Mutations in a minibinder against 2-phospho-L-lactate guanylyltransferase

The target is 2-phospho-L-lactate guanylyltransferase from Fundidesulfovibrio.

Target sequence: MRPDVRLLLMLRAPLEGRVKTRLARDVGDRAALALYRAMVEDVLEALDGAGARVALLVEPGAEIPLVRRWLGEGRECVAQRGAHLGERLENAFAWAFAAGCDAAAAVGSDVPCLSPGAAGLLVEGLRAGRACLGPSPDGGYWTVGFTRGNFLPEVFRDMPWSEPGLLARTLEVMAPLDPFVLPELADVDTLADLGRALGACPEGLARRTRAAARAAGLPPAAPGQVPGQ

Starting binder: SKSSRELWKLYQKKDPDFYERLGKRTYELLKDSNDPEAKKFKELVEKGKYEEAMEVAAETNNPEFVEAYRKAAADDLEEKRRKQ

Structure prediction before any mutation:
């Protein structure tokens, strides 16, 4: 019997002015919302192709009905719980293991170039009993994963959230587990990030994000080009 | 980024041949593929550029390539677990 793996997509309800506020400073609230929705949809498609079940971890939980109307009424949606990101992540894993899965990974919603191949590698690492970590170039990570037996909640406590040293500190805490380190993926917080991520992204990926950028009047131009920069 | 490359270097030292093994096995599973991404991947493996090959594999959306990559990873990780 193959281990039961759960991919936990960490997302915020897609409310104008409430998501991607740095991006919104460059492109406006409507375009930032459209881009956020597109990135979530691209990430979710990649996760759906990875060979494991996906649960949506929604903040705030009161907006779960909105998220189901958006991403599908059949989606498993769970409220994120906790006062800050570390607590919300720790509680997401606690929920997943209580729900009976053998392994789980939290995945960020702002990595539009995530592919089924990268998500599949994450799933196979977890099925082989490995803790997993996927780095981002900004000094954080796009995914972190554990089995029930190697779950290390200390990785979410007293961390330098939103700082460049997060990845290095996380690895120090995880080192005794000898984590399976996945390929780097760029996350998107600013217009410059978006341009770099899409410029480096193979044509078959990030298709909804590319379409949303075009609809917002951002140039479809050469890779790495960022309007207004 | 620099911190991401430092992390990769650290984990490459713990299993320095992992990307080579994964790349070579995925290459075998894709030997007869004419898909452009598979061809790019195979060229990188032939040149010994395993980290770059793995980046191509991680970014693909081609179902046949994804299945080959996952199977190669599953076999390698399972074998390593059994030896420990």
């Amino acid at each position: 019997m193959r281990p039961d793996v759960r991919l936990l997509l960490m997302l915020r309800a897609p409310l104008e002015g409430r998501v991607k506020t740095r991006l919104a400073r460059d492109v406006g609230d409507r375009a930032a919302l459209a881009l956020y929705r597109a990135m979530v949809e691209d990430v979710l498609e990649a996760l759906d192709g990875a060979g494991a079940r996906v649960a949506l971890l929604v903040e705030p939980g009161a907006e779960i009905p909105l998220v189901r109307r958006w991403l599908g009424e059949g989606r498993e949606c769970v409220a994120q719980r906790g006062a800050h990101l570390g607590e919300r992540l720790e509680n997401a894993f606690a929920w997943a293991f209580a729900a009976g899965c053998d392994a789980a990974a939290a995945v960020g919603s702002d990595v539009p170039c995530l592919s089924p191949g990268a998500a599949g590698l994450l799933v196979e690492g977890l099925r082989a009993g490995r803790a997993c970590l996927g780095p981002s170039p900004d000094g954080g990570y796009w995914t972190v994963g554990f089995t029930r037996g190697n779950f290390l909640p200390e990785v979410f406590r007293d961390m330098p959230w939103s700082e460049p040293g997060l990845l290095a500190r996380t690895l120090e805490v995880m080192a005794p587990l000898d984590p399976f380190v996945l390929p780097e993926l760029a996350d998107v917080d600013t217009l410059a990030d978006l341009g770099r991520a899409l410029g480096a992204c193979p044509e078959g990926l990030a298709r909804r994000t590319r379409a949303a950028a075009r609809a917002a009047g951002l140039p479809p131009a050469a890779p790495g080009q960022v309007p207004g920069q | 980024s620099k911190s991401s490359r430092e992390l990769w270097k650290l984990y490459q030292k713990k299993d320095p041949d992992f990307y080579e093994r994964l790349g070579k096995r995925t290459y075998e599973l894709l030997k007869d593929s004419n898909d452009p991404e598979a061809k790019k991947f195979k060229e990188l493996v032939e040149k010994g550029k395993y980290e770059e090959a793995m980046e191509v594999a991680a970014e693909t959306n081609n179902p046949e390539f994804v299945e080959a990559y996952r199977k190669a990873a599953a076999d390698d990780l399972e074998e390593k677990r059994r030896k420990q």

All structures and effects here are computed by comparing predicted interfaces, and none is measured.

Trial 1. Problem: The starting binder has no reliably modelled position on the target. What does Leu77→Phe, in its fifth helix, do? Solution: It is predicted to improve binding greatly. Phe77 lies against the target's helical Glu124, Gly125 and Ala128 and its loop residue Phe180, where a broad ring probably covers more surface than leucine can. This variant becomes the template, the best design so far and the base for further mutations.

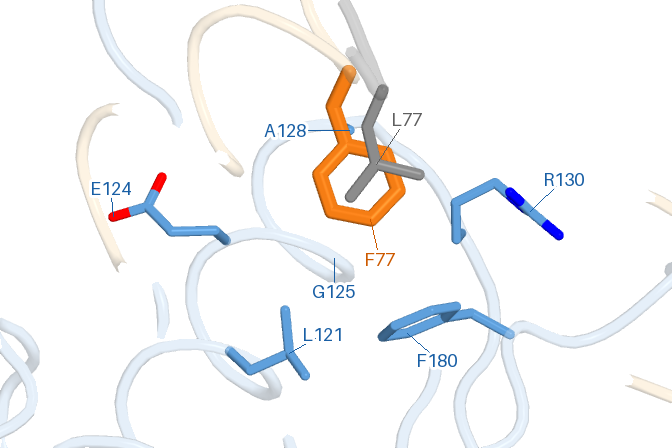
Leu77→Phe near the target's Glu124, Gly125, Ala128 and Phe180, with the old side chain gray, the new one orange and target residues blue. Here and below, any dashes link polar atoms that lie close in one sampled model; the description keeps to bonds found in a majority of the models.

Trial 2. Problem: Arg70, in the same binder helix, hydrogen-bonds to the target's Ala50 backbone, touches Gly120 and forms a salt bridge with Glu124, close to the target's Arg2 and Arg127. How does Arg70→Lys fare? Solution: It is expected to help, and joins the template. Lysine keeps the hydrogen bond and touches Gly120 and Glu124, though this model shows no salt bridge. It remains near Arg127 but clears Arg2, which may ease repulsion.

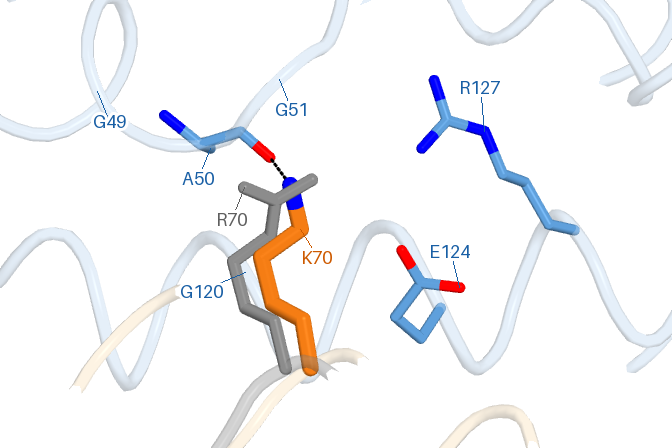
Arg70→Lys among the target's Ala50, Gly120, Glu124 and Arg127.

Trial 3. Problem: The binder's Ala73, also in helix 5, grazes the target's Leu121 and Glu124. What follows from Ala73→Thr? Solution: Predicted binding is badly impaired. Threonine meets both residues more fully, but its extra bulk may keep the two helices from settling together.

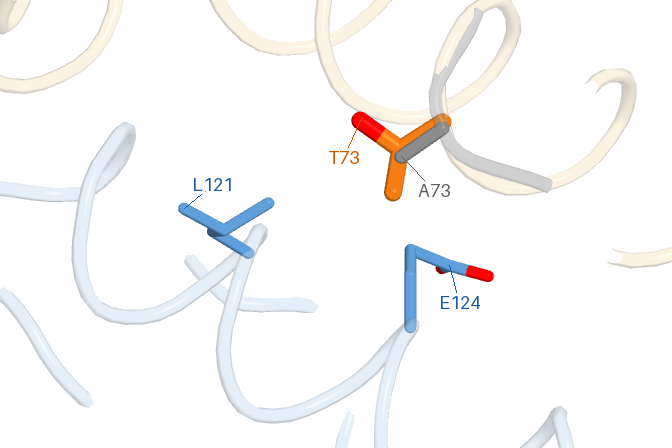
Ala73→Thr beside the target's Leu121 and Glu124.

Trial 4. Problem: In the binder's first helix, Trp8 rests on the target's Pro135 and Pro183 and hydrogen-bonds to the Leu182 backbone, while Phe77 covers the patch around Gly125 and Phe180. What does Trp8→Tyr/Phe77→Leu do? Solution: The pair is expected to hurt greatly, leaving no dependable placement. Restoring the starting leucine could explain this by itself, so tyrosine's effect is unknown.

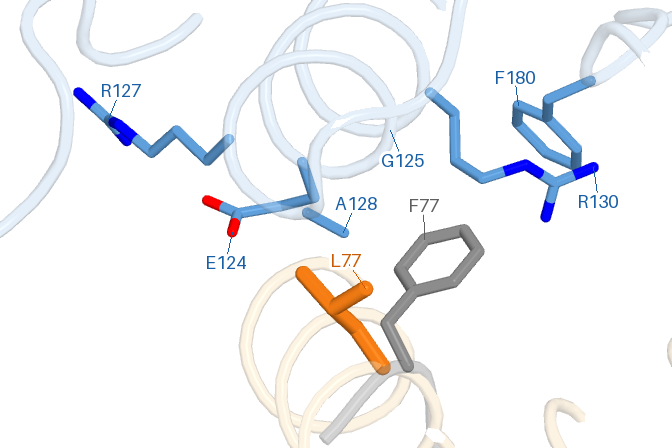
Phe77→Leu, laid onto the template's pose, near the target's Glu124, Gly125, Ala128 and Phe180.

Trial 5. Problem: The binder's Lys70 bonds to the target's Ala50 backbone, and Ala74, a helical turn away, brushes Glu124. How does Lys70→Arg/Ala74→Gln compare? Solution: It is predicted to impair binding severely. Arg70 forms a salt bridge with Glu124 but again approaches the target's Arg2, and Gln74 only skims Arg2 and Glu124. Repulsion may contribute, although this trial cannot divide the loss between the mutations.

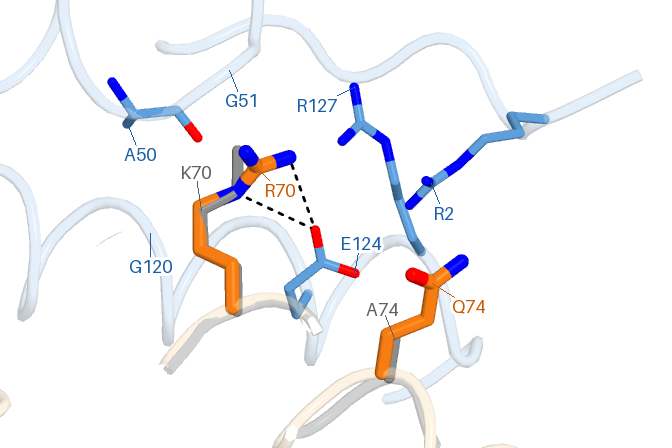
Lys70→Arg/Ala74→Gln near the target's Arg2, Ala50, Glu124 and Arg127.

Trial 6. Problem: Tyr69, in binder helix 5, lies against Gly117 and Leu121 of the target's helix. What is the effect of Tyr69→Phe? Solution: Binding is predicted to improve, and the template takes Phe69. The ring keeps the same partners, though the binder's Val66 loses touch with Gly117. This nonpolar patch plausibly suits a ring with no hydroxyl to strip of water.

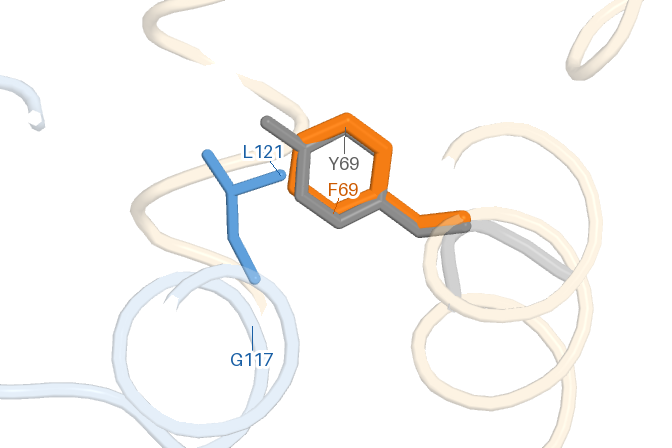
Tyr69→Phe against the target's Gly117 and Leu121.

Trial 7. Problem: Arg81, near the end of binder helix 5, has no lasting contact with the target. Does Arg81→His matter? Solution: It is expected to hurt a great deal. Histidine finds no lasting partner either, and the binder's Val66 regains Gly117. The contacts do not explain the loss.

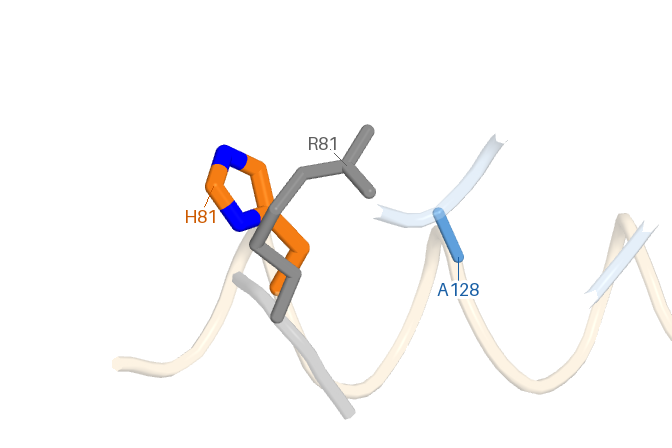
Arg81→His with the target's Ala128.

Trial 8. Problem: Glu59, in binder helix 4, touches the target's Pro202. In this template, Lys70 bonds to the Ala50 backbone and forms a salt bridge with Glu124. What happens with Glu59→Asp/Lys70→Glu? Solution: A large impairment of binding is predicted, with no settled arrangement of the complex. Glu70 would face the negative Glu124 and could not donate lysine's hydrogen bond. That is a likely cause, but Asp59 may share the blame.

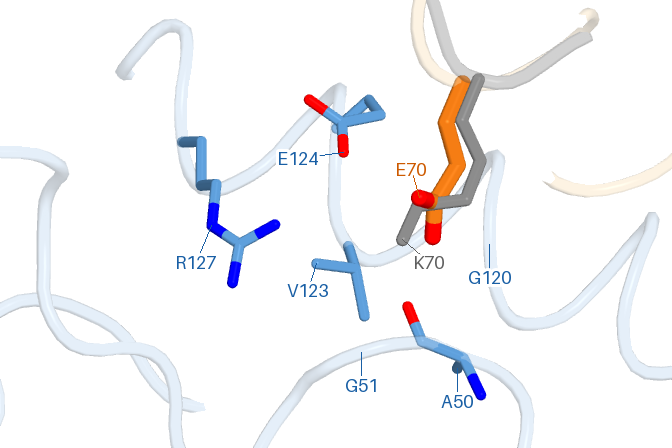
Lys70→Glu, laid onto the template's pose, near the target's Ala50, Glu124 and Arg127.

Trial 9. Problem: Val66, early in binder helix 5, sits against the target's Pro116. How does Val66→Ile fare? Solution: The mutation is expected to hurt badly. Isoleucine still meets Pro116, but in the adjoining binder loop Thr60 loses its backbone hydrogen bond to Gly117, and Asn61 leaves Pro116 and Leu205. One added carbon seems enough to push this loop away.

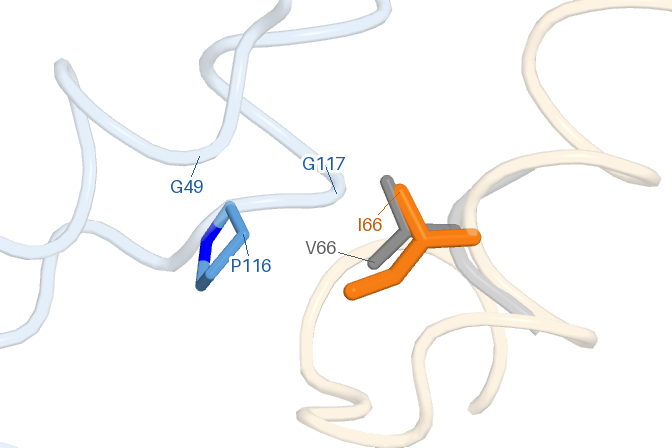
Val66→Ile beside the target's Pro116 and Gly117.

Trial 10. Problem: The binder's Arg81 still lacks a regular target partner. What does Arg81→Asp do? Solution: Predicted binding is about unchanged, so the template stays. Aspartate only brushes the target's Ala128. The position apparently needs no positive charge, which leaves the histidine result unexplained.

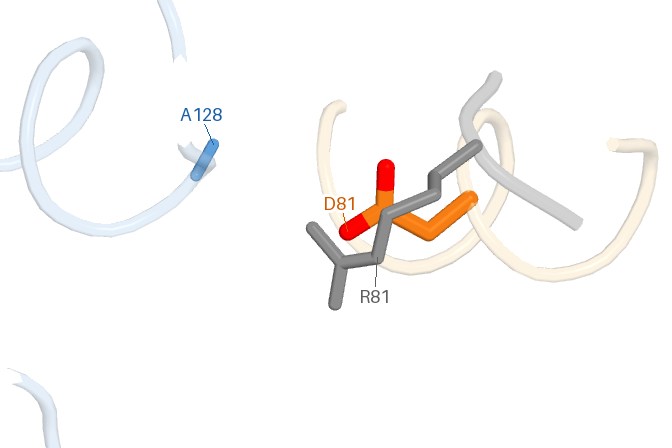
Arg81→Asp with the target's Ala128.

Trial 11. Problem: Ser4, in binder helix 1, hydrogen-bonds to the target's Ser136 backbone and to Glu184, both in loops. What comes of Ser4→Val? Solution: It is predicted to impair binding heavily, and the binder can no longer be placed with confidence. Valine's side chain cannot form hydrogen bonds, so it probably leaves this polar site unsatisfied and may also crowd it.

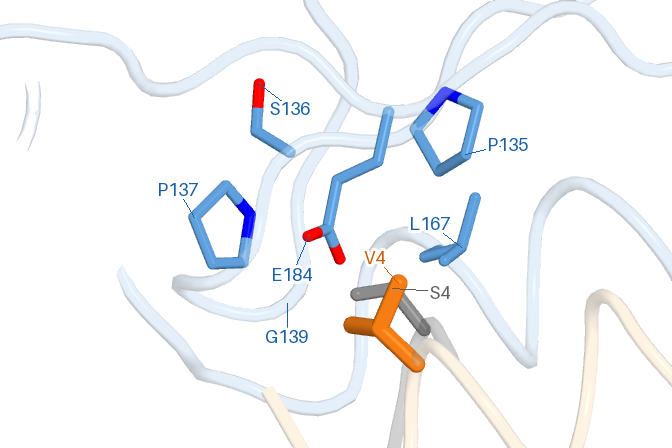
Ser4→Val near the target's Pro135, Ser136 and Glu184.

Trial 12. Problem: The binder's Ala73 lightly touches the target's Leu121 and Glu124. How does Ala73→Met compare? Solution: This is expected to hurt greatly. Methionine reaches Leu121, Glu124 and Phe180, but the binder's Phe69 loses Gly117 and its Phe77 loses Phe180. Together with threonine, this suggests there is little room beyond a methyl group.

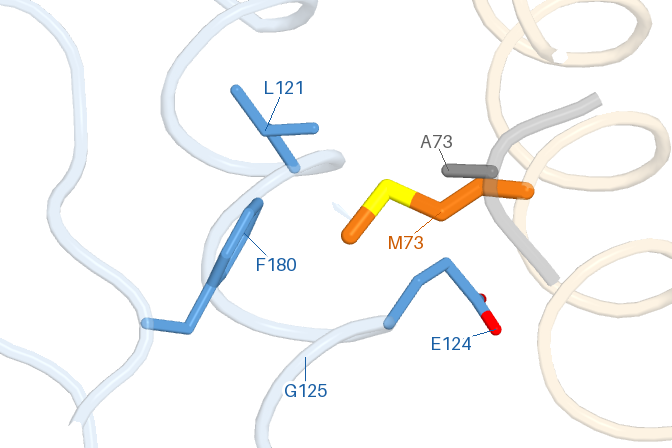
Ala73→Met among the target's Leu121, Glu124, Gly125 and Phe180.

Trial 13. Problem: Lys2, in the binder's opening loop, has no persistent target contact, and Glu59 touches the target's Pro202. What does Lys2→Ile/Glu59→Asn do? Solution: The pair is predicted to improve binding, and both enter the template. Ile2 stays off the target, Asn59 meets Leu205 as well as Pro202, and the binder's Trp8 gains side-chain contact with Leu182. A neutral residue may suit the nonpolar Pro202 and Leu205 better than a charged one, but neither mutation is tested alone.

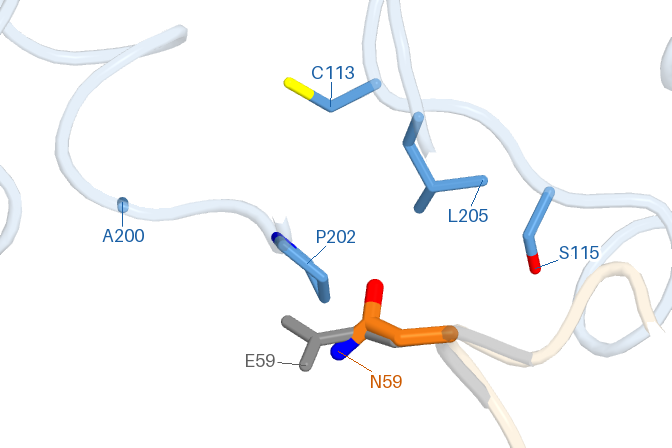
Glu59→Asn near the target's Pro202 and Leu205.

Trial 14. Problem: The binder's Lys70 engages the target's Ala50, Gly120 and Glu124, with Arg127 nearby. What is the effect of Lys70→Arg on this template? Solution: It is expected to hurt. Arginine keeps those interactions but again nears the target's Arg2, while the binder's Leu7 loses Ala168 and its Trp8 loses Pro135. Gains elsewhere evidently fail to compensate. As in trial 2, the smaller charged tip seems a better fit near the target's arginines.

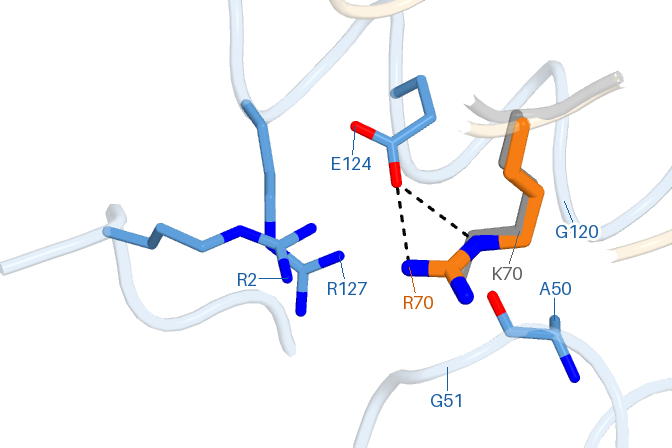
Lys70→Arg among the target's Arg2, Ala50, Glu124 and Arg127.

Trial 15. Problem: Tyr11, in binder helix 1, rests on the target's Leu171, Pro179 and Val181. What follows from Tyr11→Gln? Solution: Little change in binding is expected, and the template keeps tyrosine. Glutamine retains only Val181. The binder's Trp8 loses Pro135 and its bond to Leu182, while Leu7 shifts from Ala168 to Pro135, so the helix may compensate by repacking.

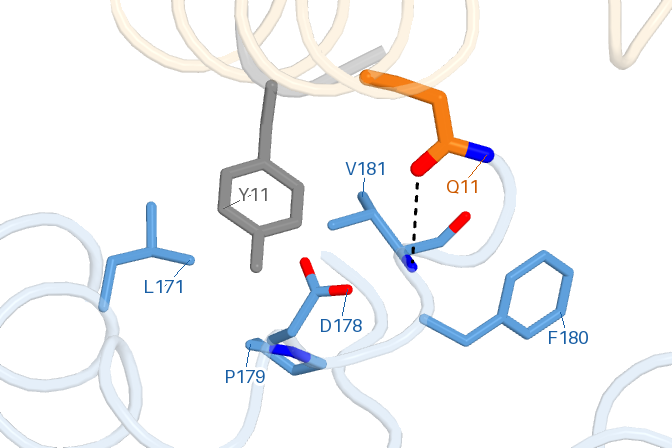
Tyr11→Gln near the target's Leu171, Pro179 and Val181.

Trial 16. Problem: With the binder's Tyr11 on that same nonpolar patch, how does Tyr11→Arg fare? Solution: It is predicted to make no real difference, and is not kept. Arginine just skims the target's Phe180 and Val181, while the binder's Leu7 takes over Pro135 and Val181 from Trp8. Both substitutions suggest that the ring at position 11 is dispensable.

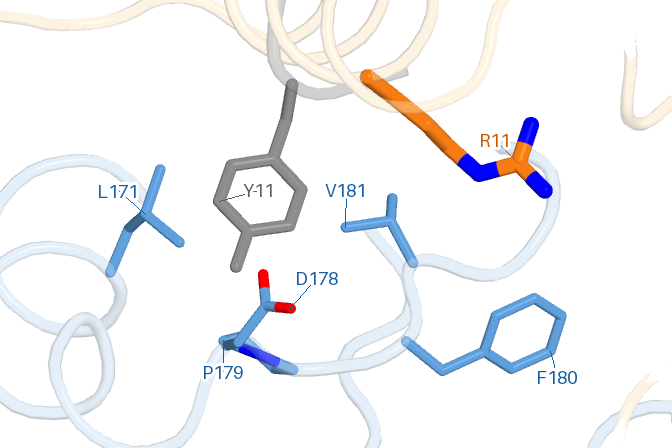
Tyr11→Arg near the target's Leu171, Pro179, Phe180 and Val181.

Trial 17. Problem: The binder's Phe77 covers the target's Glu124, Gly125, Ala128 and Phe180. What does Phe77→His do? Solution: Binding is predicted to be sharply impaired, with no trustworthy placement remaining. Histidine's ring is smaller and polar. Since leucine also fares poorly here, the patch appears to need a side chain that is both broad and nonpolar.

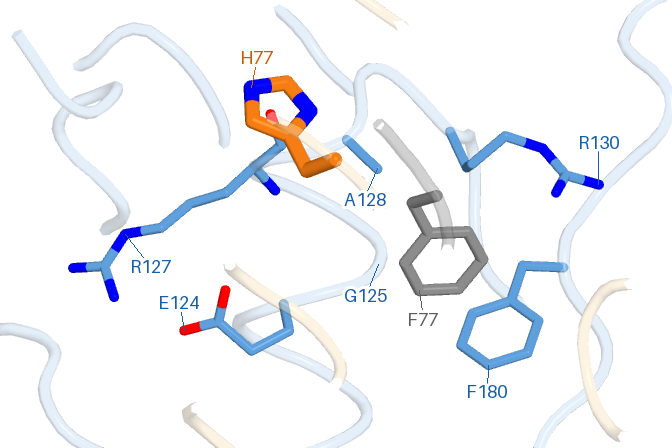
Phe77→His near the target's Glu124, Gly125, Ala128 and Phe180.

Trial 18. Problem: The binder's Asn59 touches the target's Pro202 and Leu205, and Lys70 engages Ala50 and Glu124. What comes of Asn59→Lys/Lys70→Arg? Solution: The combination is expected to hurt. Lys59 keeps Pro202 and trades Leu205 for a hydrogen bond to the Ala200 backbone, while Arg70 again approaches the target's Arg2. Arginine alone is similarly unfavorable, so it could account for the loss.

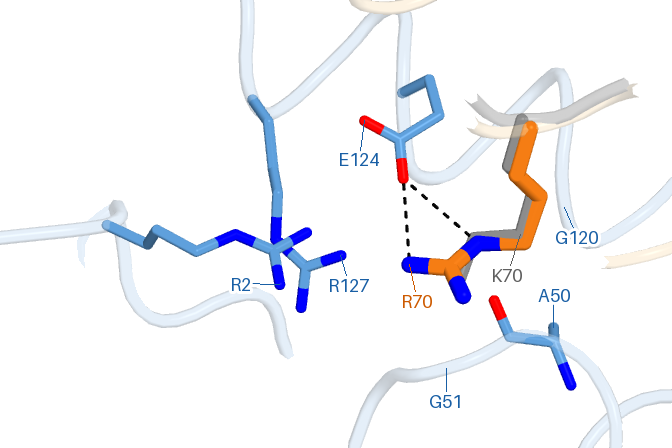
Lys70→Arg near the target's Arg2, Ala50, Glu124 and Arg127.

The best design overall is the template from trial 13, which carries Lys2→Ile/Glu59→Asn/Tyr69→Phe/Arg70→Lys/Leu77→Phe. It has a confidently modelled interface and is predicted to bind far better than the start.

Final binder: SISSRELWKLYQKKDPDFYERLGKRTYELLKDSNDPEAKKFKELVEKGKYEEAMEVAANTNNPEFVEAFKKAAADDFEEKRRKQ

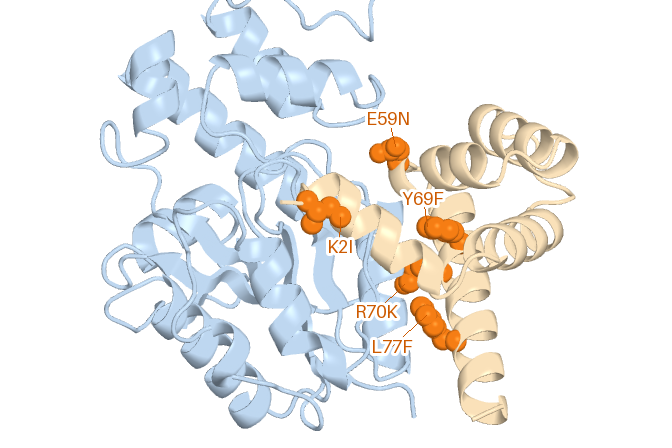
The final complex, with the target pale blue, the binder pale orange and side chains that differ from the start as orange spheres.

The predictions favor a binder whose fifth helix lies closely along the target's helix from Pro116 to Ala128. Position 77 calls for phenylalanine over Gly125, Ala128 and Phe180, and position 69 prefers phenylalanine to tyrosine against Gly117 and Leu121. Lysine suits position 70, reaching the Ala50 backbone and Glu124 while clearing the target's Arg2. Ala73 and Val66 are best left unenlarged, apparently so that neighboring contacts survive, including those of the binder's Thr60 and Asn61.

In the binder's first helix, Trp8 covers the target's Pro135 and Val181 to Pro183, though it is never varied alone. Position 4 favors hydrogen-bonding serine over valine, while position 11 tolerates glutamine or arginine. Asn59 fits beside the target's Pro202 and Leu205, with its benefit shown only alongside Ile2. The models argue for avoiding leucine or histidine at 77, added bulk at 66 or 73, arginine and probably glutamate at 70, and, for reasons the contacts do not reveal, histidine at 81.